# Mutating a minibinder against a LuxR family regulatory protein from Cytophagales

Target sequence: MNQFTATLPQNTIPLNQRERQFLQLACSELTYAQIADRMCVSPRTVDGYRENLFIRLNLKSRVVLALWAVKVGIVTL

Starting binder sequence: DYREEAENALEEMKAILELAKGASGSGIEDLFEEMEAEVEKIRELSEEVKKMPPEELKEAFYEFEDEAMPVLLKFMRVKKRLLEEEENQ

Modelled complex:
């Protein structure tokens, strides 16, 4: 385990249905534009999901968000 | 900082590759050359992010993420497999 991953949040947070859908897609190969299309929402709406999660989790990147989501078990690869 | 985020992604992939090499006999040895090449590609991309002036850094990092996410997901699947096999032993 490297020092970086040890500092990730250890627990999940409350997520509504759309946030869970976004998180599953964010842990995929899709770009944010493709995620918006898949969810049938505007790119601005996807930006909102991303920024809200970044703030709530104190994270700054999609890479780290994916590491967290898999670590806590919200996303299964 | 985006430069640090790019380095962290690279270090996680390196850690997974080392974990995989240490778990010889898990049936993944055929992947090592590909994984090493992928780590080198990500290292090169992370260097491009680190070179960027502050006003270009965010866009460069997003391009890095587009290339890095498929590789990260592949490596995370390998890590999951190895940890599950260790638990069963």
């Amino acid at each position: 385990m490297n020092q970086f991953t040890a500092t990730l949040p250890q627990n999940t947070i409350p997520l509504n249905q759309r946030e869970r859908q976004f998180l599953q897609l964010a842990c995929s190969e899709l770009t944010y534009a493709q995620i918006a299309d898949r969810m049938c929402v505007s790119p601005r709406t996807v930006d909102g999901y991303r920024e809200n999660l970044f703030i709530r989790l104190n994270l700054k990147s999609r890479v780290v968000l994916a590491l967290w989501a898999v670590k806590v078990g919200i996303v299964t690869l | 900082d985006y430069r640090e985020e790019a380095e962290n992604a690279l270090e996680e992939m390196k850690a997974i590759l080392e974990l995989a090499k240490g778990a010889s006999g898990s049936g993944i040895e055929d992947l090592f050359e590909e994984m090493e090449a992928e780590v080198e590609k990500i290292r090169e991309l992370s260097e491009e992010v680190k070179k960027m002036p502050p006003e270009e850094l965010k866009e460069a990092f997003y391009e890095f993420e587009d290339e890095a996410m498929p590789v990260l997901l592949k490596f995370m699947r390998v890590k999951k497999r190895l940890l599950e096999e260790e638990e069963n032993q």

All structures and outcomes here were computed, so they are predictions of binding rather than measurements.

## Helix 3 and the surface around target Arg62

The first variant changed binder Tyr62 to Met and Met69 to Ile, both in helix 3. Tyr62 had only grazed target Arg50, while Met69 lay against target Arg62 and Val63. The pair was predicted to strengthen binding greatly, and both mutations entered the baseline, the best design so far. Met62 packed on target Tyr32 and Arg50, and Ile69 kept its predecessor's partners. Binder Lys58 gained a salt bridge to target Asp47, and binder Glu65 a hydrogen bond to target Tyr32, although helix 1 lost some contacts. Flexible Met and compact Ile may together have seated helix 3 better.

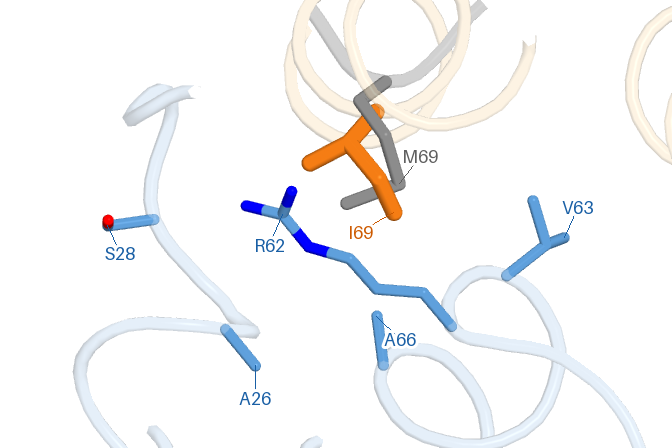
Binder Met69 to Ile near target Arg62, Val63 and Ala66, with the old side chain gray, the new one orange and target residues blue. Dashes in these pictures mark polar contacts in a single prediction; the description keeps to bonds found in a majority of the models.

Next, binder Leu72 went to Met and Arg77 to Gln. Leu72 had rested on target Val63 and Leu67, while Arg77 touched target Leu77 and formed a salt bridge with target Glu29. Predicted binding was essentially unchanged, so the baseline stayed. Met72 kept the same hydrophobic partners, and Gln77 still reached target Leu77. The lost salt bridge apparently mattered little.

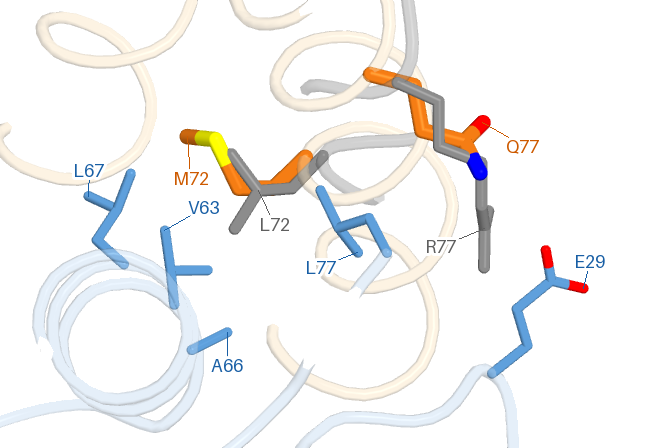
Binder Leu72 to Met and Arg77 to Gln, with target Glu29, Val63, Leu67 and Leu77.

Binder Ile69 to Leu was paired with Leu72 to Gly, altering residues that both packed on target Val63. The calculation strongly disfavored this variant, and the model could not place it reliably on the target. Glycine removes a hydrophobic side chain and tends to loosen helices, but Leu69 may also have contributed.

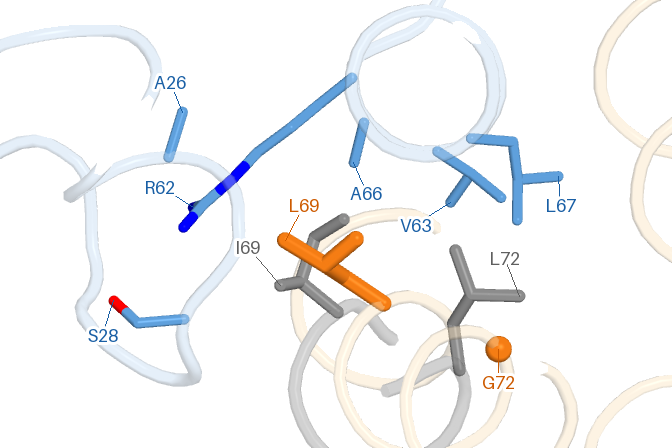
Binder Ile69 to Leu and Leu72 to Gly, with target Arg62, Val63 and Leu67.

Another variant changed binder Glu65 to Asp and Met76 to Ile. Glu65 had formed a salt bridge with target Arg50 and hydrogen bonds to target Tyr32 and the Arg62 backbone. Met76 covered target Leu67, Val70 and Leu77. The mutations were predicted to destabilize the complex severely. Asp65 bonded to the backbone of target Arg62 and Val63 but lost Tyr32 and Arg50, and Ile76 lost target Leu67. Both replacements may have lacked the necessary reach.

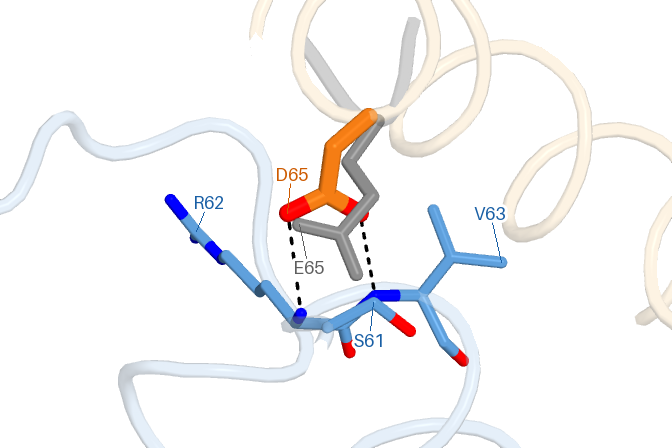
Binder Glu65 to Asp near target Ser61, Arg62 and Val63, with the old binder laid onto the new pose.

## Helix 1 and the flanks of helix 3

Binder Glu12 to Ala, in helix 1, came with Ile69 to Leu. Glu12 had leaned on target Leu67, and Ile69 on target Arg62 and Val63. By the model, this variant was much less likely to bind. Ala12 scarcely reached the target, whereas Leu69 kept the same partners. Lost packing at 12 or a poorer shape at 69 could have been responsible.

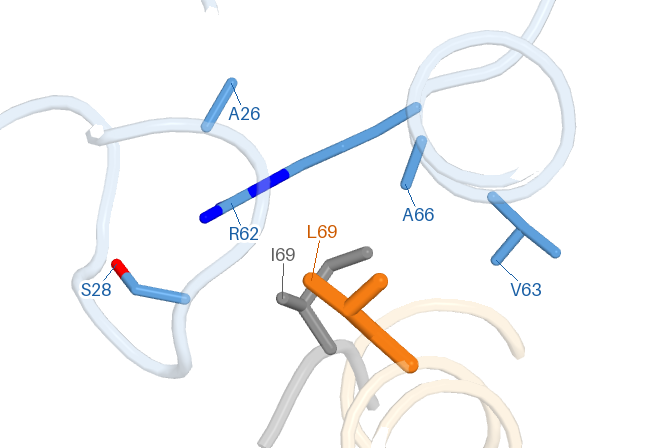
Binder Ile69 to Leu among target Ala26, Ser28, Arg62, Val63 and Ala66.

Binder Phe61, which packed on target Ser61, became Val, while binder Leu73, beside target Ser28 and Glu29, became Phe. These mutations were predicted to weaken binding. Phe73 extended to target Ala66, Val75 and Leu77, but Val61 left target Ser61 and only brushed Arg50. The ring gained at 73 may have fitted poorly, or failed to make up for the ring lost at 61.

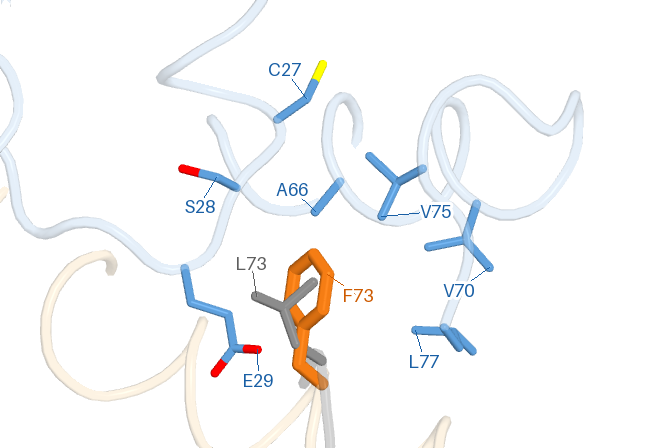
Binder Leu73 to Phe, with target Ser28, Glu29, Ala66, Val75 and Leu77.

Binder Lys58 to Arg and Asp66 to Glu both preserved charge. Lys58 had formed salt bridges with target Asp47 and Glu51. Asp66 had packed on target Thr31, hydrogen-bonded to the Tyr32 backbone and paired with Arg62. The variant was heavily disfavored by the calculation. Arg58 lost the bridges yet stayed near the like-charged target Arg50, and Glu66 held no stable contact. The right charge was apparently not enough without the right geometry.

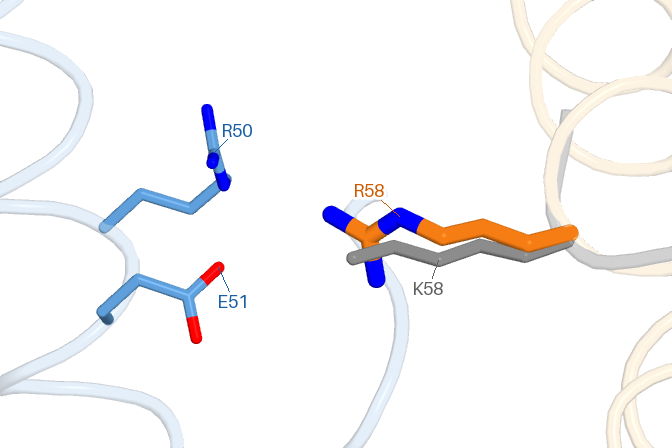
Binder Lys58 to Arg near target Arg50 and Glu51, with the old binder laid onto the new pose.

The next variant changed binder Glu12 to Gln, against target Leu67, and Asp66 to Tyr, amid target Thr31, Tyr32 and Arg62. It was predicted to diminish binding sharply. Gln12 kept its contact, but Tyr66 retained only the packing on target Thr31, and binder Lys58 lost its salt bridges. A bulky, neutral ring probably could not replace the short acid at 66.

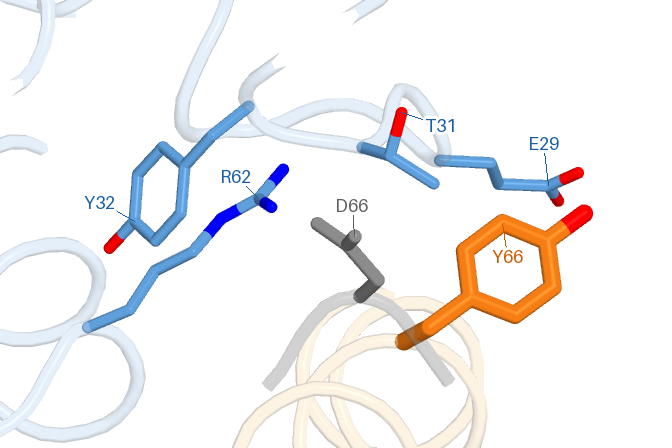
Binder Asp66 to Tyr, with target Glu29, Thr31, Tyr32 and Arg62.

Binder Glu12 to Ile was then combined with Lys80 to Gln. Glu12 had packed on target Leu67, while Lys80 made only glancing contact with target Thr76 and Leu77. The model predicted a boost in binding, and both mutations joined the baseline. Ile12 covered target Val63 as well as Leu67, while Gln80 remained peripheral. Replacing a charge with a hydrophobic side chain on this nonpolar patch was the likelier cause, though it was not tested alone.

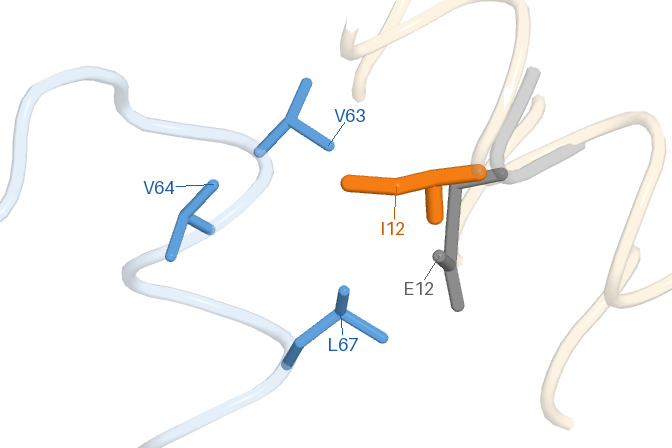
Binder Glu12 to Ile beside target Val63, Val64 and Leu67.

Earlier in helix 1, binder Glu5 and Ala9 both became Ser. They had touched target Lys60 and Val63, respectively. The calculation neither favored nor disfavored the pair, and the baseline was kept. Ser5 hydrogen-bonded to the backbone of target Lys60, and Ser9 still met target Val63, suggesting that small polar residues could serve here.

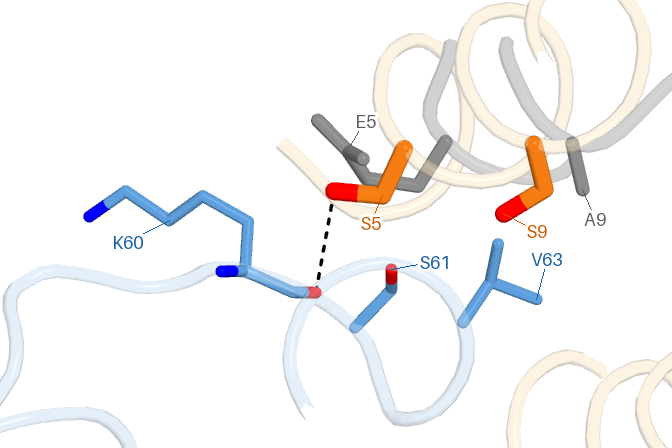
Binder Glu5 to Ser and Ala9 to Ser, with target Lys60, Ser61 and Val63.

Binder Phe61 to Lys and Leu73 to Tyr revisited the contacts with target Ser61 and with target Ser28 and Glu29. This variant was less likely to bind, by the model. Tyr73 hydrogen-bonded to the backbone of target Cys27 and packed widely, including on Ala66, Val70 and Leu77, while Lys61 hardly touched the target. Again, broader contact at 73 came with lost packing at 61, so their effects could not be separated.

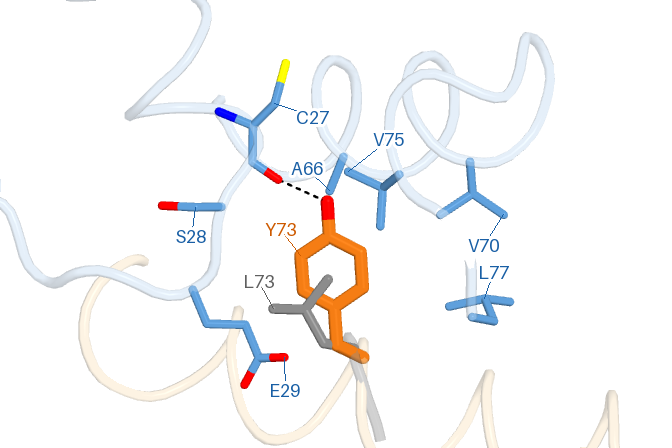
Binder Leu73 to Tyr, with target Cys27, Glu29, Ala66, Val70, Val75 and Leu77.

## The middle of helix 3

Binder Ile69 went to Glu and Pro70 to Tyr. Ile69 had sat on target Arg62 and Val63, and Pro70 on target Glu29. A large destabilization of the complex was predicted, and no dependable binding arrangement emerged. Glu69 would bring charge into a largely nonpolar site, and Tyr70 might crowd the target loop around Glu29.

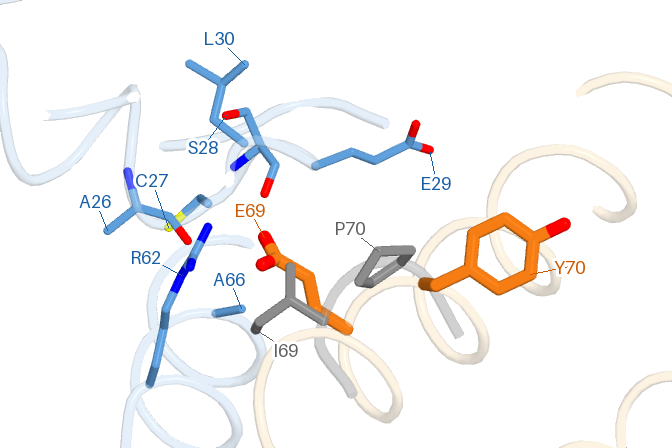
Binder Ile69 to Glu and Pro70 to Tyr near target Ser28, Glu29, Arg62 and Ala66, with the variant laid onto the earlier design's pose.

Binder Glu65 to Asp returned, now with Leu72 to Met. Glu65 had linked target Tyr32, Arg50 and Arg62, while Leu72 packed on target Val63 and Leu67. The variant was predicted to weaken binding greatly. Asp65 merely packed on target Arg62, and Met72 kept only target Val63. Because Met72 had been tolerated earlier, the shortened acid was the stronger suspect.

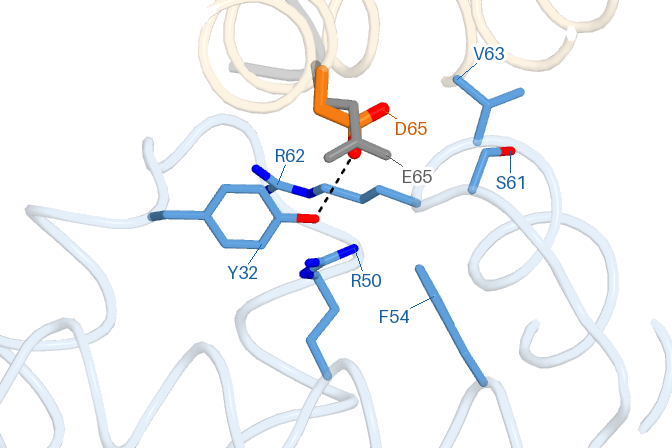
Binder Glu65 to Asp, with target Tyr32, Arg50, Ser61 and Arg62.

Binder Met62 to Gln came with Arg77 to Leu. Met62 had lain on target Tyr32 and Arg50, and Arg77 had engaged target Glu29 and Leu77. The calculation disfavored the combination. Both new side chains made only faint contact, and binder Glu65 lost its hydrogen bond to target Tyr32. Since an earlier variant had given up the Arg77 salt bridge without penalty, the loss of methionine's nonpolar packing seemed the likelier cause.

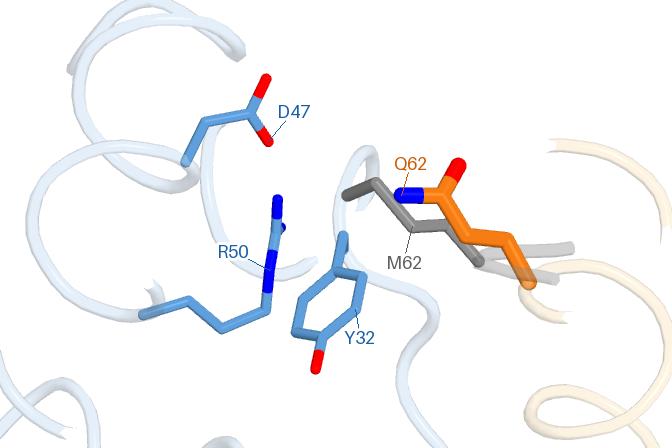
Binder Met62 to Gln beside target Tyr32, Asp47 and Arg50.

## Helices 1 and 3 around target Arg50 and Ser61

Binder Ala9, against target Val63, and Lys58, bridging target Asp47 and Glu51, both became Ile. By the model, binding was about as likely as before, and the baseline stood. Ile9 added contact with target Ser61, while Ile58 had no lasting partner. Either the salt bridges were dispensable, or their loss was offset by new packing and by removing a positive charge near target Arg50.

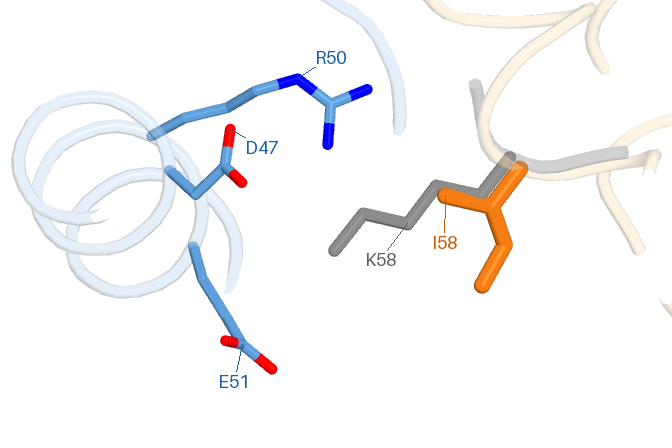
Binder Lys58 to Ile, with target Asp47, Arg50 and Glu51.

Binder Glu5 to Asp accompanied Ile69 to Leu. Glu5 had rested on target Lys60, and Ile69 on target Arg62 and Val63. The pair was predicted to diminish binding severely. Asp5 shifted to target Ser61 and Val64, and binder Ala9 and Ile12 lost target Val63, though Leu69 kept its partners. Every variant carrying Leu69 had fared much worse, hinting that isoleucine's branching near the backbone mattered in a way the contacts did not reveal.

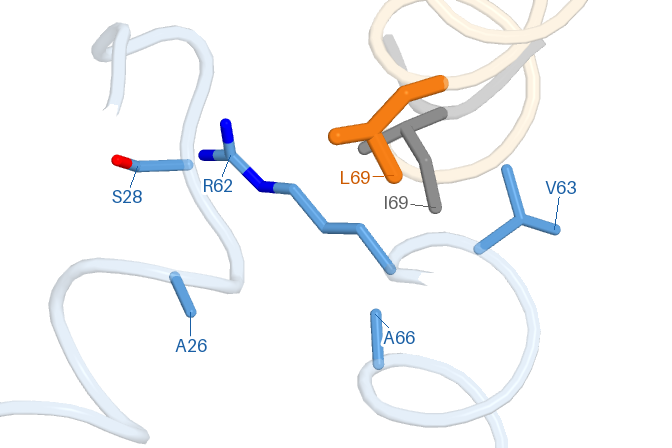
Binder Ile69 to Leu near target Arg62, Val63 and Ala66, with the old binder laid onto the new pose.

Binder Glu5 to Ser was paired with Ala68 to Pro. Glu5 had packed on target Lys60, while Ala68 only skimmed target Val63. The model predicted a less stable complex. Ser5 bonded to the backbone of target Lys60 and Pro68 packed on target Val63, but binder Ile12 lost target Leu67. As Ser5 had been tolerated before, proline may have distorted helix 3.

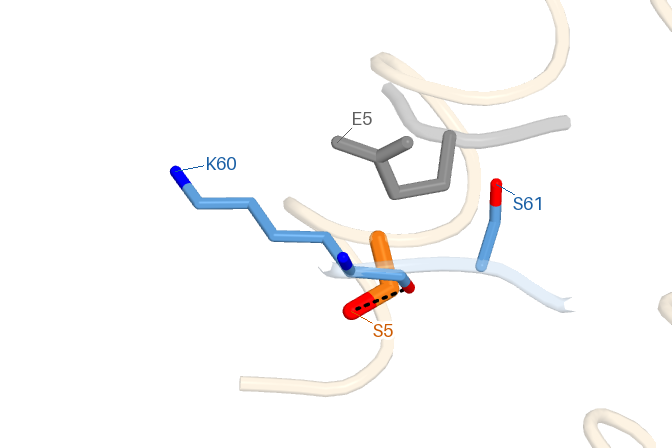
Binder Glu5 to Ser beside target Lys60 and Ser61.

Binder Glu65 to Leu and Leu73 to Arg replaced the partner of target Tyr32, Arg50 and Arg62 and the residue lying on target Ser28 and Glu29. This variant was far less likely to bind, by the model, which found no trustworthy placement for it. Leucine cannot make the side-chain bonds of Glu65, and Arg73 would bring charge toward nearby nonpolar target residues. Either could have contributed.

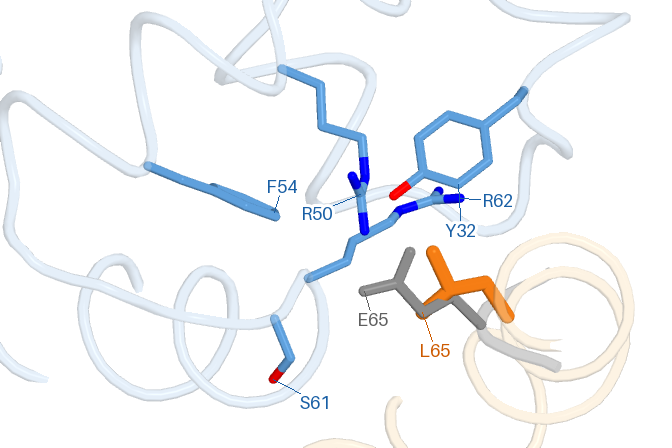
Binder Glu65 to Leu near target Tyr32, Arg50 and Arg62, with the variant laid onto the earlier design's pose.

Binder Glu5 to Asp came with Met62 to Tyr, restoring the starting residue at 62. Glu5 had touched target Lys60, and Met62 target Tyr32 and Arg50. The mutations were predicted to weaken binding. Asp5 kept its partner, and Tyr62 kept those of Met62 while adding a hydrogen bond to target Asp47. Binder Ile69 lost target Val63, but the contacts gave no clear explanation.

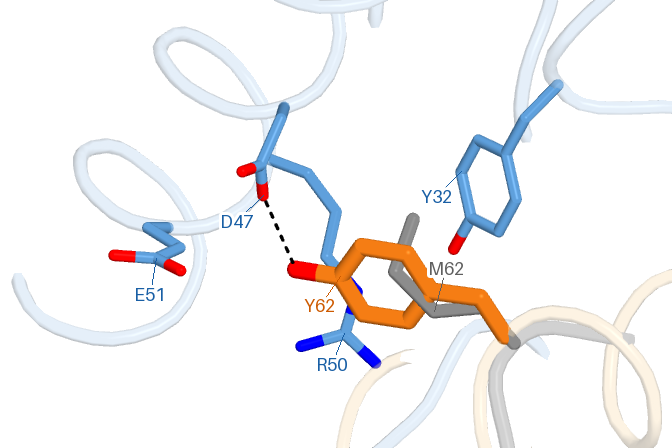
Binder Met62 to Tyr, with target Tyr32, Asp47, Arg50 and Glu51.

## What the target wants from a binder

The best design carried Glu12 to Ile, Tyr62 to Met, Met69 to Ile and Lys80 to Gln. Its interface was modelled with confidence, and the calculation strongly favored it over the start.

Final binder sequence: DYREEAENALEIMKAILELAKGASGSGIEDLFEEMEAEVEKIRELSEEVKKMPPEELKEAFMEFEDEAIPVLLKFMRVKQRLLEEEENQ

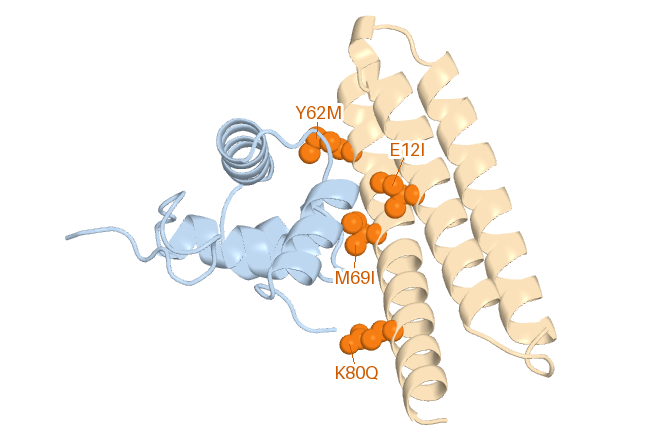
The final complex, with the target pale blue, the binder pale orange and side chains that differ from the start as orange spheres.

The predictions favored hydrophobic cover for target Val63, Leu67 and Leu77, supplied by binder Ile12, Ile69, Leu72 and Met76. Beside that patch, they favored acids of particular lengths: binder Glu65 to reach target Tyr32 and Arg50, and binder Asp66 to engage target Arg62 and the Tyr32 backbone. Binder Met62 suited target Tyr32 and Arg50, and Phe61 and Leu73 were best left in place. Binder positions 5, 9, 58 and 77 accepted some substitutions, as did 72 with Met, but without predicted gain.

Because mutations came in pairs, individual effects remained inferences. Within that limit, the predictions argued against resizing or neutralizing the binder's acids at 65 and 66, placing Leu or a charge at 69, and introducing Pro at 68 or Gly at 72. Extra contacts alone did not ensure stronger predicted binding.